Student: The target is the RsbT co-antagonist protein RsbRD N-terminal domain-containing protein from Eggerthellaceae.

Target sequence: MGDAMSALSVELIEGKTRILEAWHKAADPSQDAGLLPAGKGKGRFSDPSGYHAAEGWDDIVTWLAASEEAETPASVEELCRVKAVQDAAPSAALAFLFDLKPAIRSVVGVTATEADLRALDARIDTLALHAFDCYAACRNRIAQLRVDEVQRGEKMLRRQLERIQRNGEEPA

Starting minibinder: SERERLKRLLIEQLEKFAEANPKAKKPARELLKKLENTEIDDEDIEDALYAAILFLLDNPDSSESAFYASQFLVIMDDFLESDR

The two are predicted to dock like this:
Amino acid sequence: MGDAMSALSVELIEGKTRILEAWHKAADPSQDAGLLPAGKGKGRFSDPSGYHAAEGWDDIVTWLAASEEAETPASVEELCRVKAVQDAAPSAALAFLFDLKPAIRSVVGVTATEADLRALDARIDTLALHAFDCYAACRNRIAQLRVDEVQRGEKMLRRQLERIQRNGEEPA
Amino acid sequence: SERERLKRLLIEQLEKFAEANPKAKKPARELLKKLENTEIDDEDIEDALYAAILFLLDNPDSSESAFYASQFLVIMDDFLESDR
């Protein structure tokens, strides 16, 4: 029942900071400094959006080093909700997940086997499908909220009309 | 009391958002006033959540607006689930 980490898992954990830096740069090379996460974001209260984004990216790399049975991190769902609220196309909002592939290869590509790299790529693909499910669920929720807004407006108008009708029936 | 916890969480998040966004201060205070009323019903709470989320979606001033909108969506879903 040993939980000895594989050589690949050790490399991913030891290289996590380098992977995160490479990933951030690959996802937005025009803003490799500034607002995007680079493993060590600002405090939660001064930059809550950047703090939670950095947490999500960090958790993804940690999750990749974990066993295949590990659950995807809850912070990924939060990250996807924020992106869904920003109303970007899903390809634009989620493309950053695929930039993780070259970022990992830049750090472990010399020492990892081709079979290891294919397994990591497949694991990232599975994560991207999960992320799309989270994104889509949030987009659907927002769409339903817009429908409910119309229905709530009609309900309020009907209630106002009913009050006007009853007041008109009462002698002044 | 899951519903009371969710109401407190909504109030806390509205206060934080109002401090972070000057455009939100007045609408947030109006919603906070409604939420502090001991005679409000569940429909009033739902209306406050809808108003907060729609305001943030219609005023996407910053990534902070998106973050708070995402938080209110979670609170809304949890509140509606607890109604069952």
């Amino acid at each position: 029942m040993g939980d000895a980490m594989s050589a690949l898992s050790v490399e991913l954990i030891e290289g996590k900071t380098r992977i995160l830096e490479a990933w951030h740069k690959a996802a937005d090379p025009s803003q490799d400094a500034g607002l995007l996460p680079a493993g060590k974001g600002k405090g939660r209260f001064s930059d809550p959006s950047g703090y939670h984004a950095a947490e999500g990216w960090d958790d993804i790399v940690t999750w990749l080093a974990a066993s295949e049975e590990a659950e995807t991190p809850a912070s990924v769902e939060e990250l996807c909700r924020v992106k869904a609220v920003q109303d970007a196309a899903p390809s634009a909002a989620l493309a950053f997940l695929f930039d993780l592939k070259p970022a990992i290869r830049s750090v472990v590509g010399v020492t990892a086997t081709e079979a290891d790299l294919r397994a990591l790529d497949a694991r990232i693909d599975t994560l991207a499908l999960h992320a799309f499910d989270c994104y889509a669920a949030c987009r659907n929720r927002i769409a339903q909220l817009r429908v409910d807004e119309v229905q709530r407006g009609e309900k309020m108008l009907r209630r106002q009309l009913e009050r006007i009708q009853r007041n008109g029936e009462e002698p002044a | 009391s899951e519903r009371e916890r969710l109401k407190r969480l909504l109030i806390e998040q509205l206060e934080k958002f109002a401090e972070a966004n000057p455009k939100a201060k007045k609408p947030a205070r109006e919603l906070l006033k409604k939420l502090e009323n001991t005679e409000i019903d569940d429909e009033d709470i739902e209306d406050a959540l809808y108003a907060a989320i729609l305001f943030l979606l219609d005023n996407p001033d910053s990534s902070e607006s998106a973050f708070y909108a995402s938080q209110f969506l979670v609170i809304m879903d949890d509140f509606l689930e607890s109604d069952r």

Tutor: Every structure and every effect on binding discussed here is a computed prediction, not a measurement.

Student: How's binding affected by F67Y in the binder?

Tutor: F67, on helix 4, rests against the target's P48, S49 and H52. The predicted effect is strongly positive, and this mutant becomes the current lead. The tyrosine keeps S49 and H52, trades P48 for V82, and hydrogen-bonds to H52. Its hydroxyl probably adds a polar anchor while the ring preserves aromatic packing.

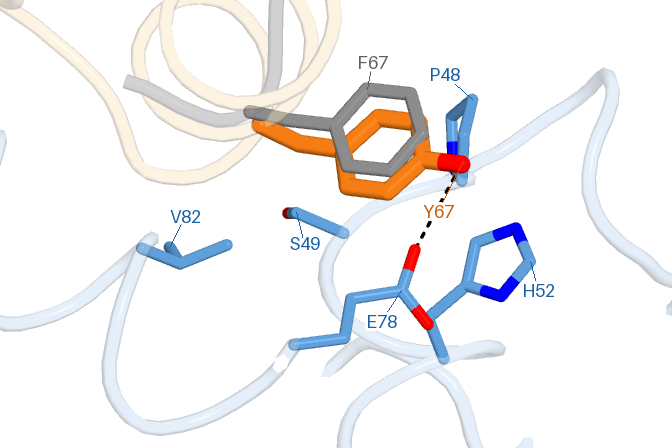
F67Y beside target P48, S49, H52, E78 and V82, with the old side chain gray, the new one orange and target residues blue. Here and below, any dashes link polar atoms that lie close in one sampled model; the text goes by what most predictions agree on, which may be fewer bonds.

Student: True or false: D47N strengthens binding to the target.

Tutor: The binder's D47, on helix 3, forms a salt bridge with target R152. False; predicted binding is weaker than the current lead's. Asparagine still hydrogen-bonds to R152, but a neutral amide probably cannot replace the attraction between opposite charges.

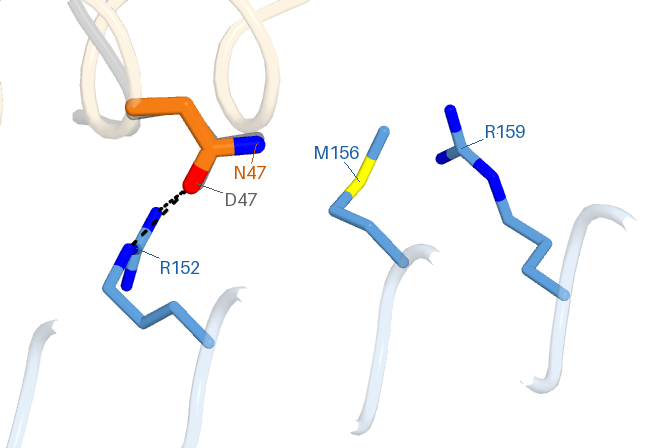
D47N with target R152, M156 and R159.

Student: Claim: the A69T mutant is a better binder than the current lead. Agree or disagree?

Tutor: A69, on helix 4, only grazes target V85. Disagree; it is predicted to bind worse. Threonine settles against V85 and binder S70 gains a hydrogen bond to target R81, but binder L57 and S70 lose their packing on target V85 and V82, respectively. The branched side chain may crowd its neighbours.

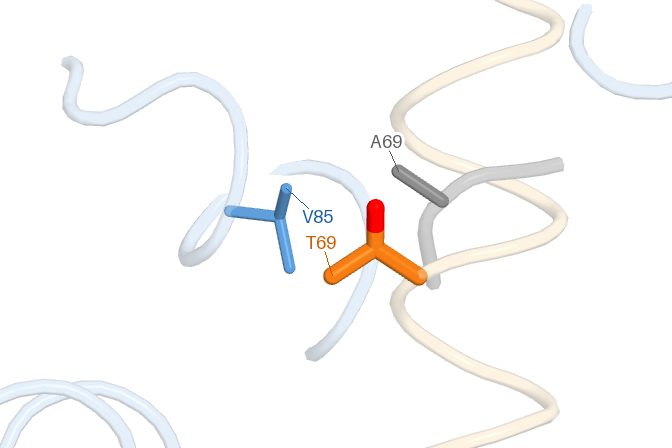
A69T with target V85.

Student: I only have budget for mutants that improve binding. Does Q71V qualify?

Tutor: Q71, on helix 4, brushes target E78. It doesn't qualify; modelled binding goes down. Valine finds no lasting partner, and binder L57 leaves target V85, although binder D41 and D44 gain salt bridges to target R159. Glutamine may suit this polar edge better, and it is also the better helix former.

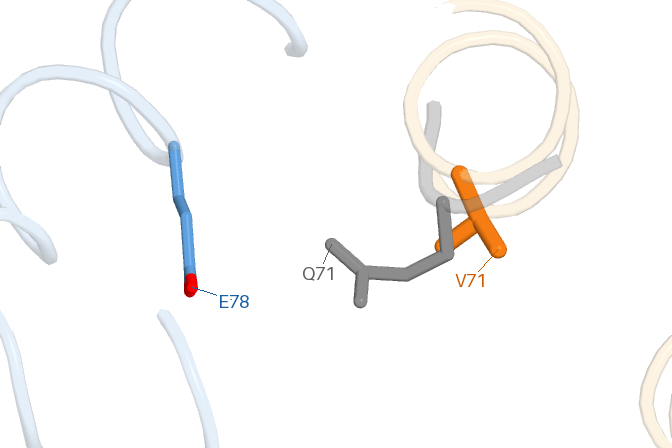
Q71V with target E78.

Student: Is binding to the target preserved in the L80R mutant?

Tutor: L80, on helix 4, makes light contact with target R141. No, predicted binding is greatly reduced. The new arginine sits near target R152, which loses its salt bridge with binder E46. Binder Y50 also swaps its hydrogen bond to target D148 for bonds to the target's backbone. Repulsion between positive charges probably unsettles this region.

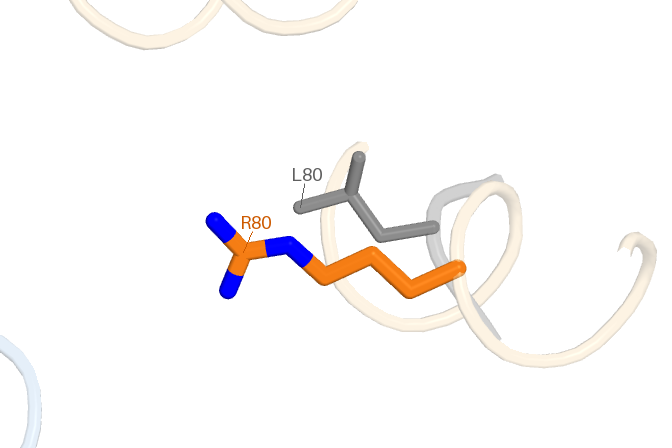
L80R, with the old binder laid onto the new pose and no target residue close enough to draw.

Student: How does E64S change affinity for the target?

Tutor: E64, on helix 4, lies against target P48. The mutation is expected to lower affinity sharply. Serine only skims the target's P48 and S49, so it may be too short to supply the packing that glutamate offers.

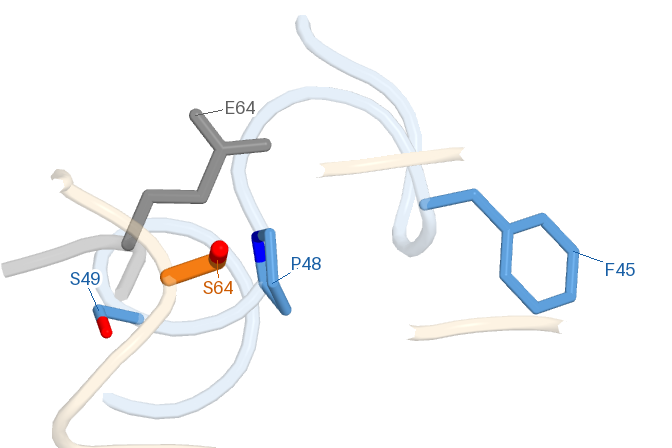
E64S with target F45, P48 and S49.

Student: What does V74T do to binding?

Tutor: V74, on helix 4, leans on target R81. The computed effect is strongly negative. Threonine hydrogen-bonds to R81 instead, and among other shifts binder L57 loses target V85. The two side chains have nearly the same shape, which suggests that nonpolar contact with the arginine is worth more here than a hydrogen bond that must compete with water.

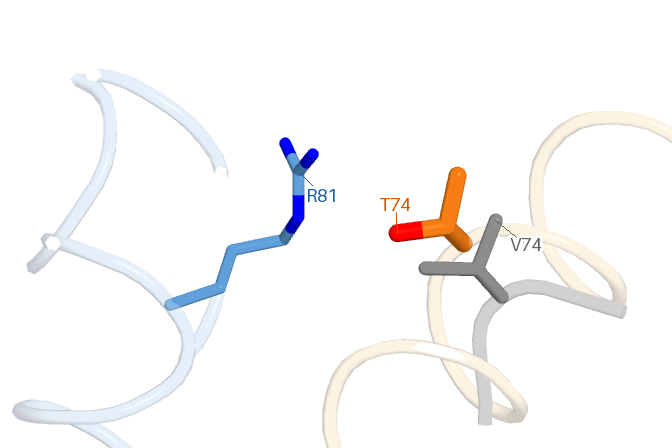
V74T with target R81.

Student: True or false: D47V makes binding stronger.

Tutor: In the current lead, binder D47 still pairs with target R152. False; predicted binding gets much weaker. Valine hardly reaches R152 and offers neither a charge nor a side-chain hydrogen bond, which may be why it costs more than asparagine.

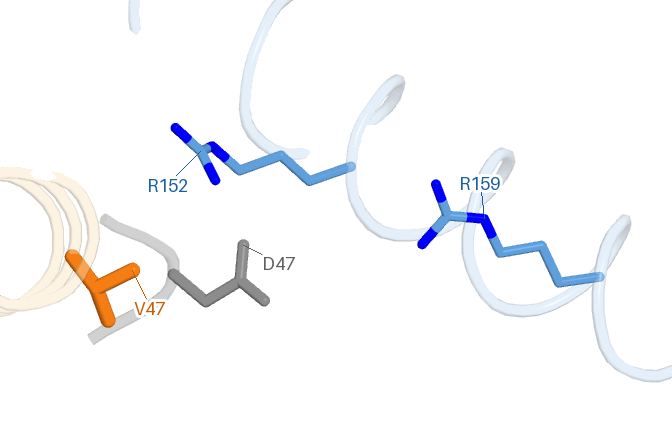
D47V with target R152 and R159.

Student: Suppose I claim that A66W binds better than the current lead. Do you agree?

Tutor: A66, on helix 4, sits against target Q86. I disagree; the mutant is modelled as binding far worse. Tryptophan covers both V85 and Q86 on the target, but farther away binder E46 loses its salt bridge to target R152, and binder Y50 its hydrogen bond to target D148. The bulky ring may shift how the whole binder sits.

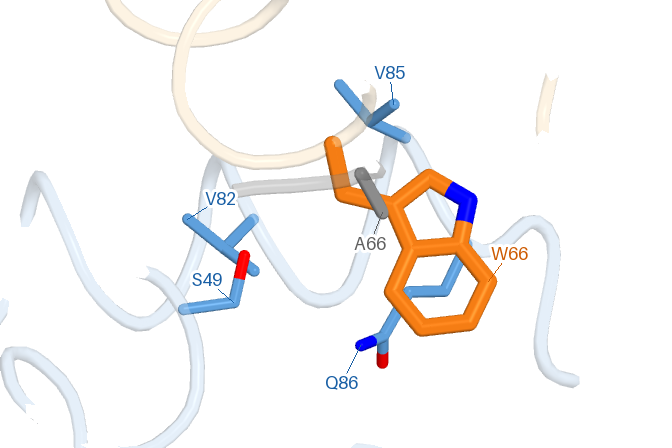
A66W with target S49, V82, V85 and Q86.

Student: If I pay only for improved binding, does E64V make the cut?

Tutor: This again replaces the glutamate resting on target P48. It doesn't; predicted binding falls steeply. Valine makes only glancing contact with the target's S46, P48 and S49. Since a short polar residue and a short nonpolar one both lose, glutamate's reach or charge probably matters.

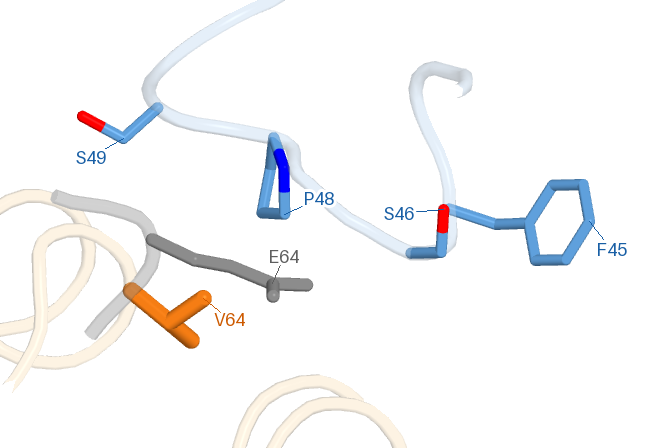
E64V with target F45, S46, P48 and S49.

Student: Does the D47Q mutant preserve binding?

Tutor: The contact at stake is once more binder D47's salt bridge to target R152. No, computed binding is much reduced. Glutamine holds no stable contact with the target, and new packing between binder K16 and target F45 doesn't compensate. All three replacements remove the negative charge, the likeliest common cause of their losses.

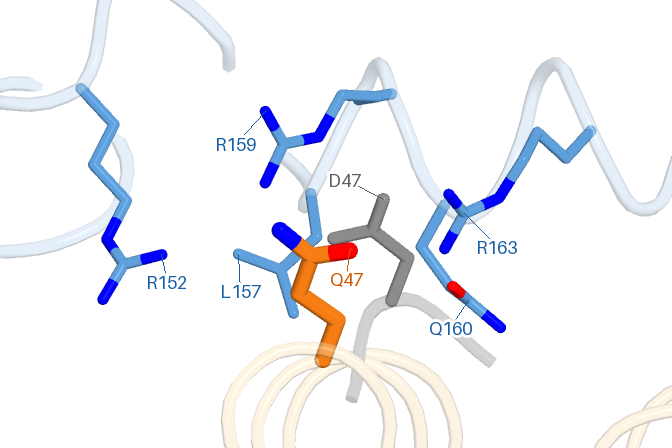
D47Q with target R152, L157, R159, Q160 and R163.

Student: What happens to affinity with M76Q?

Tutor: M76, on helix 4, just reaches target L145. Predicted affinity drops a long way. Glutamine hydrogen-bonds to target R141, but binder I53 comes off target L145, and binder E46 separates from target R152. Methionine may support the nonpolar packing around L145 despite touching it so lightly.

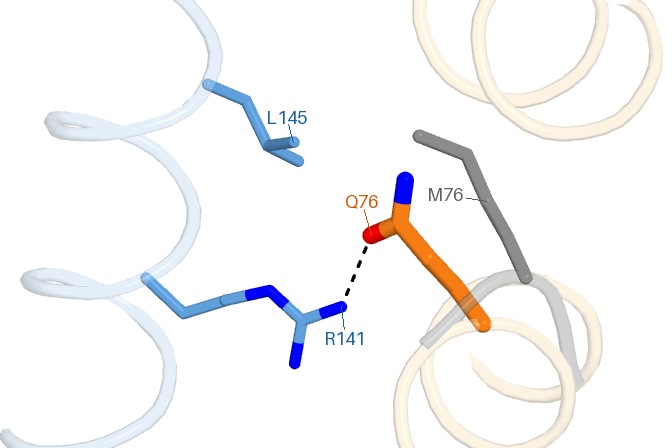
M76Q with target R141 and L145.

Student: How's binding affected by S70I?

Tutor: S70, on helix 4, nestles against target R81 and V82. Binding is predicted to suffer badly. Isoleucine keeps both partners, but the binder's L54, L57 and V74 lose their packing on the target's R146, V85 and R81, respectively. A larger residue in this snug spot probably props the surfaces apart.

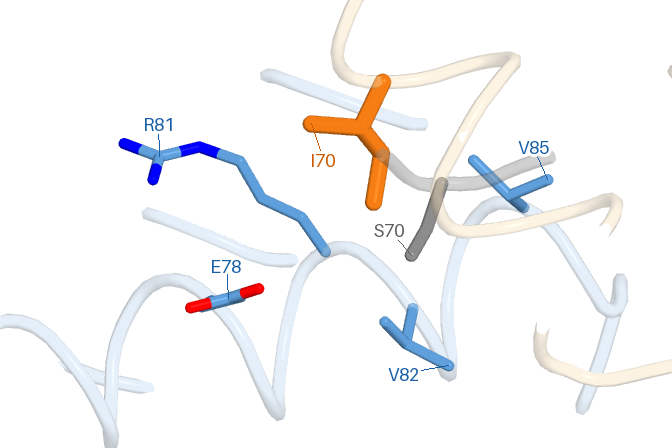
S70I with target E78, R81, V82 and V85.

Student: True or false: M76K strengthens binding.

Tutor: This is the same methionine at the fringe of target L145. False; modelled binding is far weaker. Lysine does lie against L145, but brings a positive charge near target R141. Binder I53 and E46 lose the same contacts as with glutamine, and binder Y50 loses its hydrogen bond to target D148. Repulsion may contribute, though neutral glutamine also loses, pointing to a need for nonpolar character.

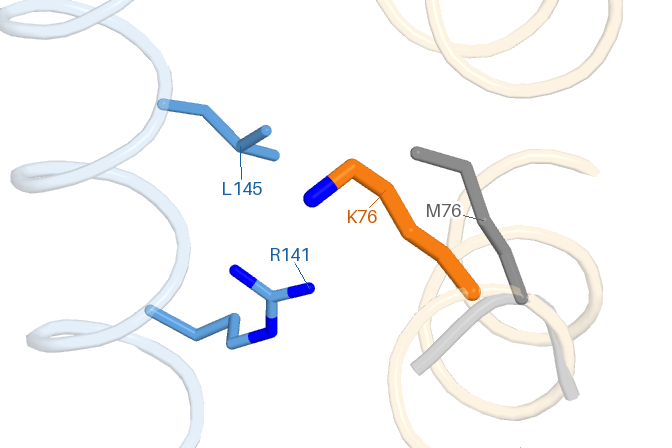
M76K with target R141 and L145, the old binder laid onto the new pose.

Student: Claim: L56M gives a better binder than the current lead. Agree or disagree?

Tutor: L56, on helix 3, has no consistent contact with the target. Agree, it is predicted to bind better, so the current lead is now F67Y+L56M. Methionine doesn't engage the target either. Elsewhere, binder A66 picks up target V85, while binder E64 comes near the like-charged target D47. These contacts don't clearly explain the gain; altered packing within the binder is one possibility.

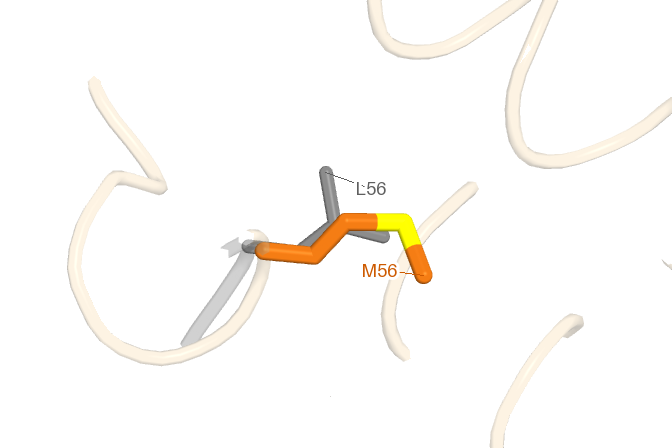
L56M, with no target residue near enough to draw.

Student: My budget still covers only gains in binding. Does E46T qualify?

Tutor: Binder E46, on helix 3, makes a salt bridge with target R152. It doesn't qualify; predicted binding is about flat, and the current lead stays. Threonine packs against R152 instead. That may offset the lost charge pair, particularly with the binder's acidic D47 next door.

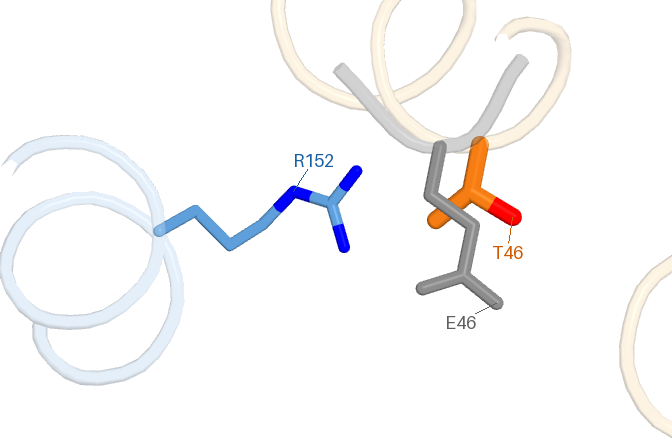
E46T with target R152.

Student: Which design comes out best overall?

Tutor: F67Y+L56M, which is predicted to bind far better than the starting design, with a confidently modelled interface.

Its sequence: SERERLKRLLIEQLEKFAEANPKAKKPARELLKKLENTEIDDEDIEDALYAAILFMLDNPDSSESAYYASQFLVIMDDFLESDR

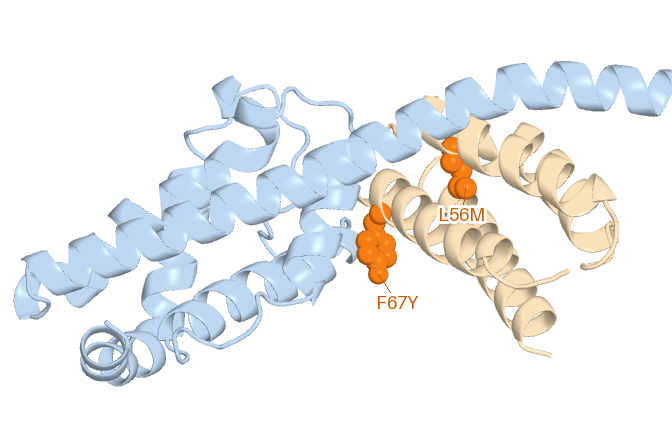
The whole final complex, with the target pale blue, the binder pale orange and the side chains changed by F67Y+L56M as orange spheres.

Student: So what does this target want from a binder?

Tutor: The predictions favor acidic residues facing its arginines, around a largely nonpolar core. Binder D47 pairs with target R152 and R159, and every neutral replacement tried there loses, whereas binder E46 tolerates threonine. Further salt bridges, untested by mutation, link binder D44 to target R159 and R163, binder D58 to target R146, and binder D77 to target R141.

In the modelled core, the binder's Y50, I53, L54 and L73 gather around target L145, while binder L57 spans target V85 and I142. Along the binder's helix 4, the predictions favor tyrosine at 67 against target S49, H52 and V82, although its hydrogen bond to H52 is not evident in the final complex. They also favor glutamate at 64, small residues at 66, 69 and 70, glutamine at 71, and nonpolar side chains at 74, 76 and 80. On helix 3, methionine at 56 seems to help indirectly.

They disfavor positive charges near target R141 and R152, extra bulk facing target V82 and V85, and polar replacements for nonpolar packing, even when those bring a new hydrogen bond.